# Side-chain replacements in a minibinder against a DUF2750 domain-containing protein

The target was a DUF2750 domain-containing protein from Pseudomonadota, and the sequence used may represent a single domain. The site lay mostly on loops, where many acidic side chains were interspersed with hydrophobic and aromatic ones.

Target sequence: MTSQSALSDNEEQNYELFLQQVQASGQVWGLHGKEGWALCESIEFEDTEVFPFWSQEDFAAAMCTEEWSIYEPKAISLEDFLTEWLPGIHEDDALVGPNWDTELTGLEIEPADLAKALAPDA

Starting sequence of the 66-residue helical binder: PSANEMIREYMSLPPEEREEFLRRNMRYFSERDLLRALRRLAALYPRAALREARREIIRVYREYFQ

Folding the sequences together gives this model.
Amino acid sequence: MTSQSALSDNEEQNYELFLQQVQASGQVWGLHGKEGWALCESIEFEDTEVFPFWSQEDFAAAMCTEEWSIYEPKAISLEDFLTEWLPGIHEDDALVGPNWDTELTGLEIEPADLAKALAPDA
Amino acid sequence: PSANEMIREYMSLPPEEREEFLRRNMRYFSERDLLRALRRLAALYPRAALREARREIIRVYREYFQ
């Protein structure tokens, strides 16, 4: 709403936007509160958790209403995301939710796949 | 009532009342709507409680509504 590159109703497009904007900015936005980072149960898989992240601060901030008003956007550098977060999420057998919309619709991506998409062979 | 409100009431019930409550109330929602509501409620409940709720919701839904 506040930028030309806004989230759409298409989960695949929102994922592609996540990749593009994170690569361009070098930043990822999580949601952080008193109890820690936002974390959800997977829709697709049993006993699997999903960490949501956003490619812009305002996308993340839009989530901070109602039950989610306990969170605030918090930046993670792309370097930390690739070297600390994605490996840790993989070790926990968890997934990543990139650019979920305010209705909490969005994909659940394997951290290894996301790492490869964000950091092509070096 | 919304899926969020229904699941919050479910979470407040003693375990032995939960299956019957789900059978009476969940027919107004798709399985996916209920699971998305658990995403939103992640801010309010411990992870173990949401995981258990997910299992029971799926089990009851598929037993009675699929």
């Amino acid at each position: 709403m506040t930028s030309q590159s806004a989230l759409s109703d298409n989960e695949e497009q929102n994922y592609e936007l996540f990749l593009q904007q994170v690569q361009a900015s070098g930043q990822v936005w999580g949601l952080h509160g008193k109890e820690g980072w936002a974390l959800c149960e997977s829709i697709e898989f049993e006993d699997t958790e999903v960490f949501p992240f956003w490619s812009q601060e305002d996308f993340a901030a839009a989530m901070c209403t109602e039950e989610w008003s306990i969170y605030e956007p918090k930046a993670i550098s792309l370097e930390d995301f690739l070297t600390e977060w994605l490996p840790g999420i993989h070790e926990d057998d968890a997934l990543v939710g990139p650019n979920w919309d305010t209705e909490l619709t969005g994909l659940e991506i394997e951290p290894a796949d996301l790492a490869k998409a964000l950091a092509p062979d070096a | 009532p919304s899926a969020n409100e229904m699941i919050r009431e479910y979470m407040s019930l003693p375990p032995e009342e939960r299956e019957e409550f789900l059978r009476r109330n969940m027919r107004y929602f798709s399985e996916r709507d209920l699971l998305r509501a658990l995403r939103r409620l992640a801010a309010l409940y411990p992870r173990a409680a949401l995981r258990e709720a997910r299992r029971e919701i799926i089990r009851v839904y598929r037993e009675y509504f699929q």

All structures and binding outcomes described here were computed, not measured. Each design carried one replacement in the binder and was compared with the parent sequence, meaning the best design up to that point. The starting binder met the target through helices 3 and 4.

## Methionine in place of Leu41

Applied to this binder, methionine in place of Leu41 was predicted to benefit binding. Leucine, in helix 3, had only grazed target Glu67, whereas methionine packed against it, perhaps through its longer reach. Binder Arg8 also gained a salt bridge to Glu67, although binder Arg51 lost one to target Glu49. This design became the parent sequence.

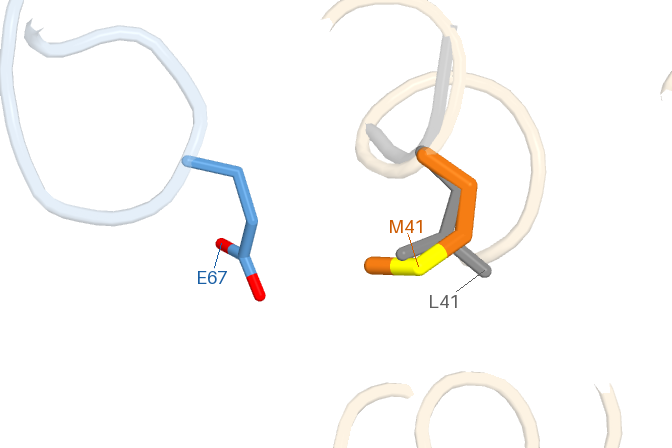
Methionine (orange) in place of binder Leu41 (gray), with target Glu67 (blue). The close-ups each come from a single predicted structure, whose polar contacts are dashed; only those that persist from model to model count as bonds in the text.

## Glutamine in place of Arg39

Next to the parent sequence, the variant with glutamine in place of Arg39 was predicted to bind worse. From helix 3, arginine had packed against target Cys40, Ile43, Trp100 and Leu104, hydrogen-bonded to the Leu104 backbone and formed a salt bridge with Glu108. Glutamine found the backbone of target Glu41 but lost Leu104 and Glu108, suggesting that length and charge mattered. Arginine was retained.

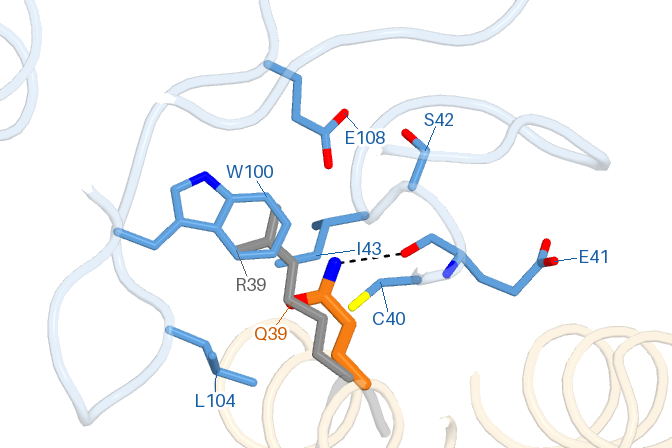
Glutamine in place of binder Arg39, with target residues including Ile43, Trp100, Leu104 and Glu108.

## Leucine in place of Arg47

With leucine in place of Arg47, in helix 4, predicted affinity held steady. Leucine gave up the salt bridge to target Glu49 but packed against both Glu49 and Glu41. Binder Arg51 regained its own bridge to Glu49, which may have compensated. The replacement was not adopted.

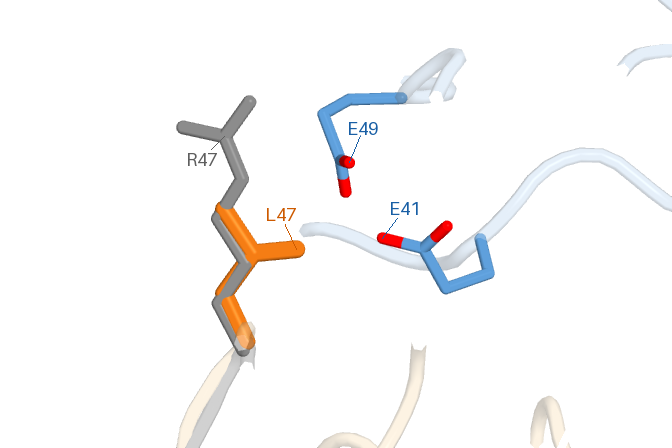
Leucine in place of binder Arg47, with target Glu41 and Glu49.

## Proline in place of Ala43

When proline was put in place of Ala43, modelled binding was better. Both residues, late in helix 3, packed against target Glu67, Trp68, Ile70 and Tyr71, so the identity of the partners did not explain the gain. The ring may have fitted this largely nonpolar patch more closely or stiffened the local backbone. Binder Arg47 also gained packing against target Leu39. Proline was carried forward.

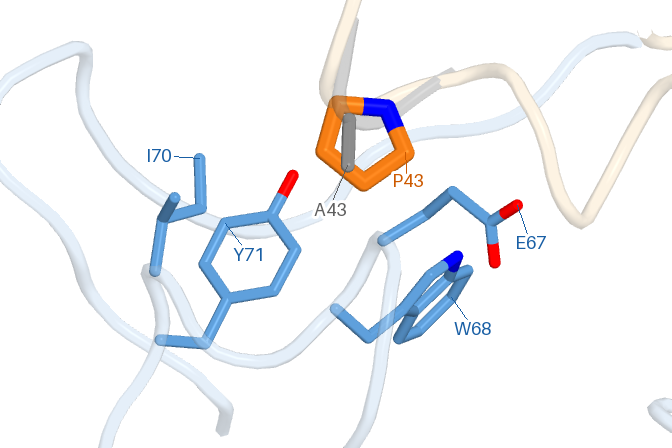
Proline in place of binder Ala43, with target Glu67, Trp68, Ile70 and Tyr71.

## Isoleucine in place of Met6

For isoleucine in place of Met6, the computed result was essentially unchanged binding. Neither residue made lasting contact with the target from helix 1, consistent with a tolerated hydrophobic exchange away from the interface. Methionine was kept.

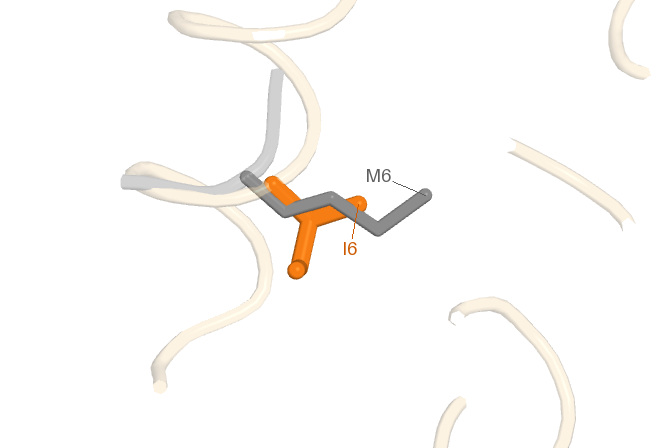
Isoleucine in place of binder Met6, with no target residue near enough to be drawn.

## Asparagine in place of Arg51

In the variant with asparagine in place of Arg51, the predicted association was weaker than in the parent sequence. Arginine had extended from helix 4 to form salt bridges with target Glu41, Asp47 and Glu49. Short, neutral asparagine only brushed Glu41 and Asp47, probably leaving this acidic cluster without an effective partner. The replacement was discarded.

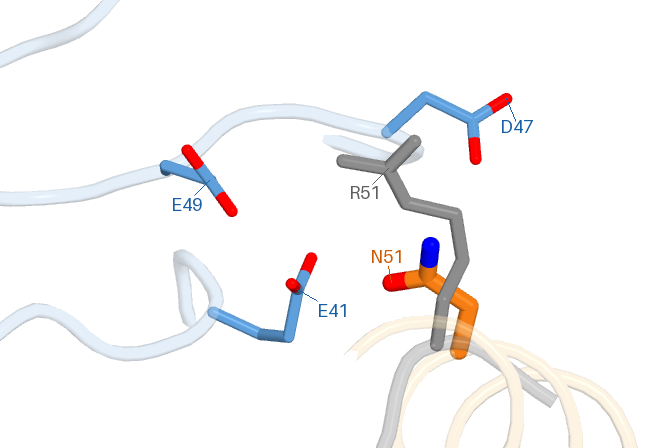
Asparagine in place of binder Arg51, with target Glu41, Asp47 and Glu49.

## Asparagine in place of Leu35

Asparagine in place of Leu35 was predicted to be highly detrimental to binding. Both side chains lay against target Ile43 from helix 3, but a polar amide presumably suited that hydrocarbon surface poorly and may also have weakened the helix. Nearby, binder Arg32 lost target Ile43 and Glu44, and binder Arg36 lost its packing against target Leu104. Leucine remained.

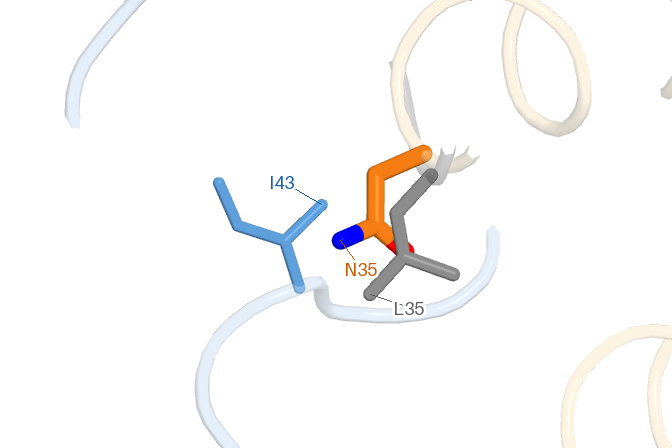
Asparagine in place of binder Leu35, with target Ile43.

## Alanine in place of Met26

Compared with the parent sequence, the variant with alanine in place of Met26 was expected to bind about equally well. This helix 2 position had no persistent target contact with either residue, and the contacts that shifted elsewhere had no evident net effect. The parent sequence was unchanged.

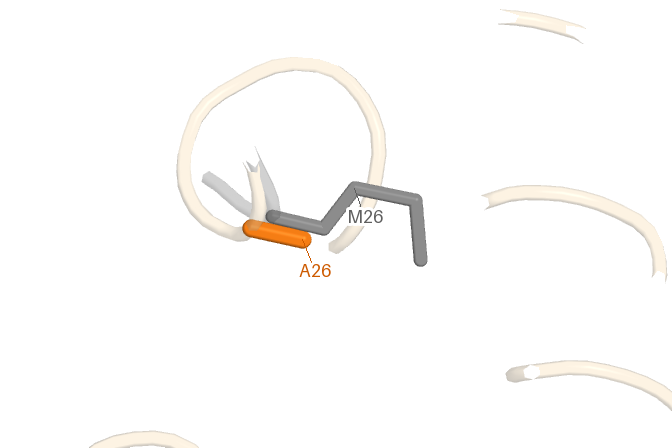
Alanine in place of binder Met26, with no target residue near enough to be drawn.

## Lysine in place of Arg36

When the binder carried lysine in place of Arg36, its computed affinity stayed about level. Arginine, in helix 3, had packed against target Glu103 and Leu104 and hydrogen-bonded to Thr105. Lysine kept the charge and the hydrogen bond but packed against target Ile43 instead, apparently an even trade. It was not carried forward.

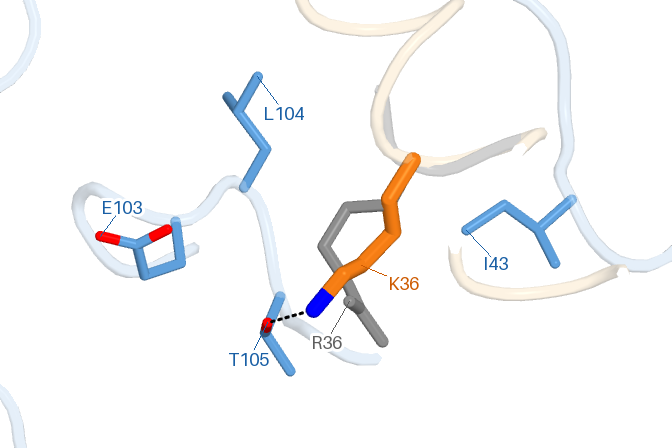
Lysine in place of binder Arg36, with target Ile43, Glu103, Leu104 and Thr105.

## Leucine in place of Arg39

With leucine in place of Arg39, binding was predicted to be much poorer. Leucine preserved the packing against target Cys40, Ile43 and Trp100 but, like glutamine, lost Leu104 and the Glu108 salt bridge. Unlike glutamine, it offered no side-chain hydrogen bond in return, which may explain the larger penalty. Arginine again stayed.

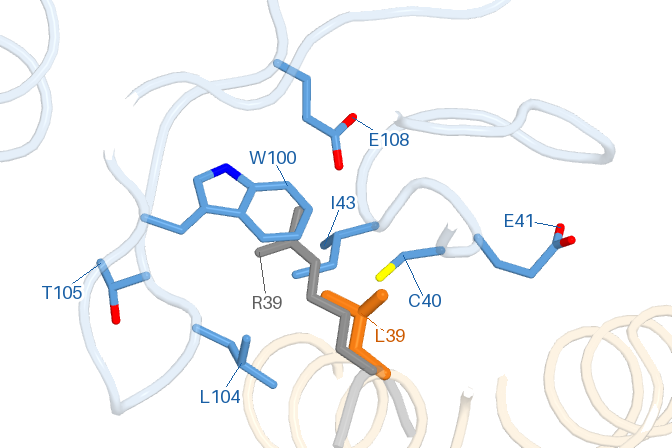
Leucine in place of binder Arg39, with target residues including Cys40, Ile43, Trp100, Leu104 and Glu108.

## Lysine in place of Arg32

The modelled outcome for lysine in place of Arg32 was that binding held steady. Lysine reproduced both the packing against target Ile43 and the salt bridge to Glu44, so either long, positive side chain seemed adequate at this helix 3 position. The parent sequence kept arginine.

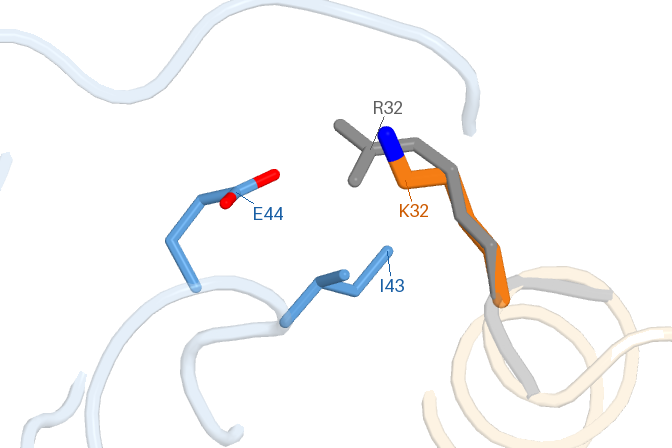
Lysine in place of binder Arg32, with target Ile43 and Glu44.

## Glutamine in place of Arg40

In the variant with glutamine in place of Arg40, the predicted association was about as strong as in the parent sequence. Packing from this helix 3 position against target Glu67 and Leu104 disappeared, but the binder backbone still hydrogen-bonded to target Trp68. New salt bridges, from binder Arg8 to target Glu66 and from binder Arg36 to target Glu103, may have offset the loss. Glutamine was not adopted.

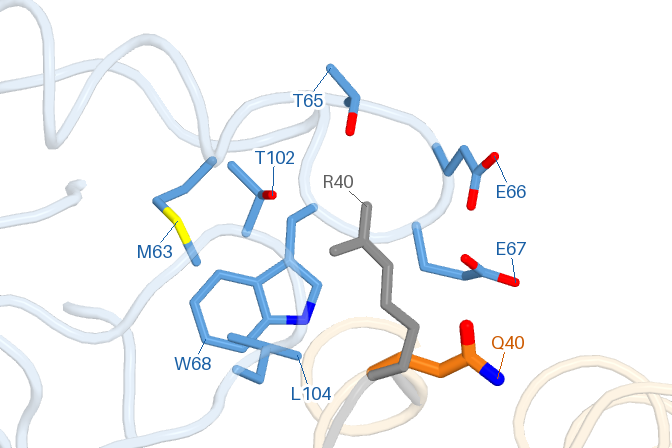
Glutamine in place of binder Arg40, with target residues including Glu67, Trp68, Thr102 and Leu104.

## Leucine in place of Arg36

Leucine in place of Arg36 was predicted to be beneficial for binding. It exchanged arginine's packing against target Glu103 and Leu104, and the hydrogen bond to Thr105, for packing against Ile43 and Thr105. Lysine had also reached Ile43 without a gain, so the advantage may have come from leucine's branched, uncharged side chain. Binder Arg32 meanwhile left target Ile43 and Glu44 for a salt bridge with Glu11. This design became the parent sequence.

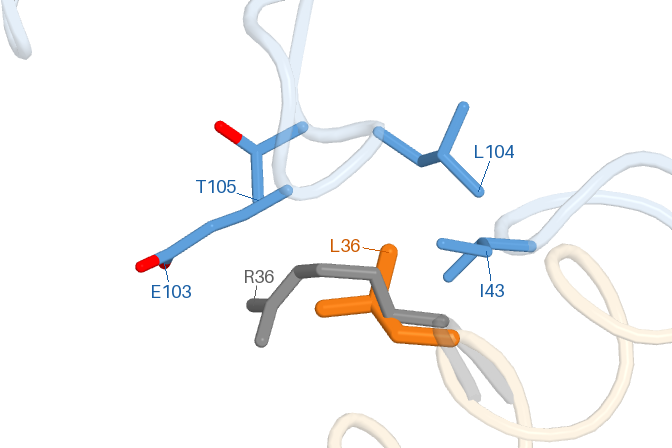
Leucine in place of binder Arg36, with target Ile43, Glu103, Leu104 and Thr105.

## Phenylalanine in place of Ala42

Next to the parent sequence, the variant with phenylalanine in place of Ala42 was predicted to bind far worse. Alanine, in helix 3, had sat lightly against target Leu39 and Cys40, and the ring packed against both. However, binder Leu36, Pro43 and Arg47 lost their packing against target Thr105, Glu67 and Leu39, respectively. The added bulk probably pushed the surrounding interface out of position, and alanine was retained.

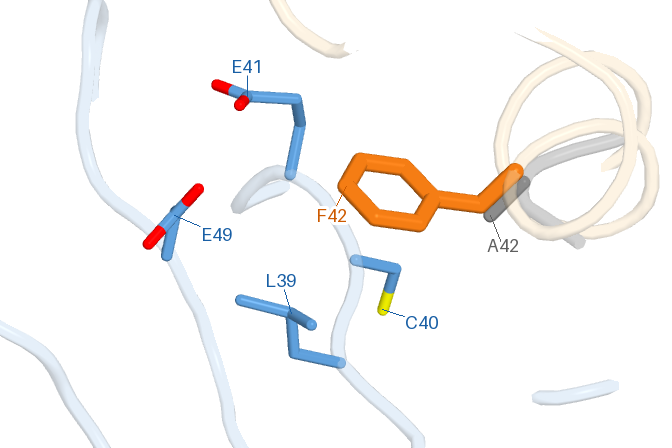
Phenylalanine in place of binder Ala42, with target Leu39, Cys40, Glu41 and Glu49.

## Valine in place of Ile58

With valine in place of Ile58, predicted affinity rose. Isoleucine, in helix 4, had made no stable target contact, and the smaller valine only skimmed target Glu46. So faint a contact did not account for the improvement. Valine was carried forward.

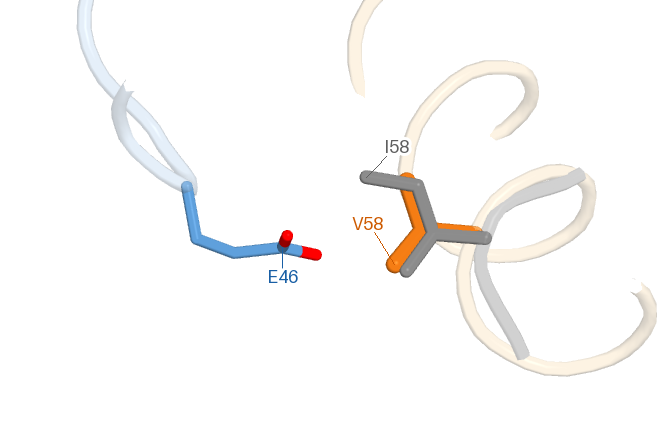
Valine in place of binder Ile58, with target Glu46.

## Asparagine in place of Leu50

When asparagine was put in place of Leu50, modelled binding was comparable. Both residues made only marginal contact with target Glu41 from helix 4. In contrast to binder position 35, there was no hydrophobic contact with the target to spoil, which may explain the tolerance. Leucine was kept.

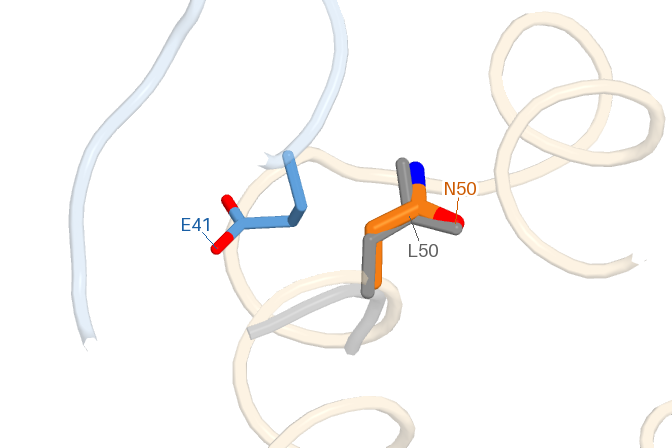
Asparagine in place of binder Leu50, with target Glu41.

## The final design

The best design overall combined Leu36, Met41, Pro43 and Val58. It was predicted to bind far better than the starting binder, and its interface was modelled with confidence.

Final sequence: PSANEMIREYMSLPPEEREEFLRRNMRYFSERDLLLALRRMAPLYPRAALREARREIVRVYREYFQ

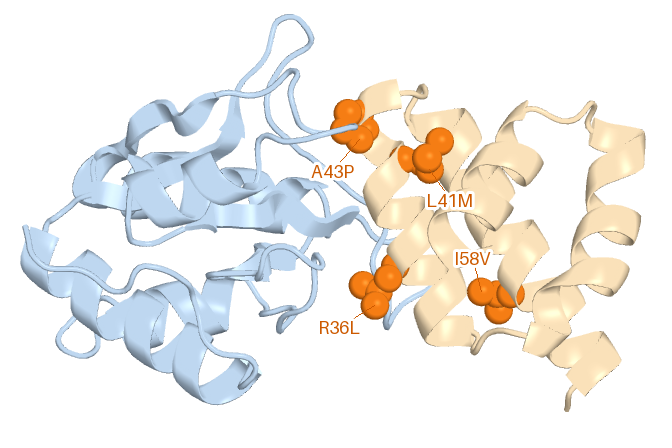
The final complex, with the target in pale blue, the binder in pale orange and the side chains that differed from the start as orange spheres.

## What the predictions favored

The predictions favored long, positive side chains at particular binder positions. Arg39 lay across target Cys40, Ile43, Trp100 and Leu104 while reaching Glu108, and Arg51 engaged the acidic cluster around target Glu41 and Asp47. Binder Arg54 and Arg55 formed salt bridges with target Glu46 and Asp47, respectively, but were never varied. Charge mattered less elsewhere, since positions 40 and 47 each tolerated a neutral residue, and position 32 accepted lysine.

Nonpolar side chains were favored where they matched the surface: leucines at binder positions 35 and 36 against target Ile43, and proline at position 43 against target Trp68, Ile70 and Tyr71. Methionine at binder position 41 and valine at 58 also improved predicted binding, although neither was a prominent contact in the final model.

The changes to avoid, according to these predictions, were shorter, neutral side chains at binder positions 39 and 51, a polar residue at 35, and a bulky ring at 42, where the target appeared to leave room for only a small side chain.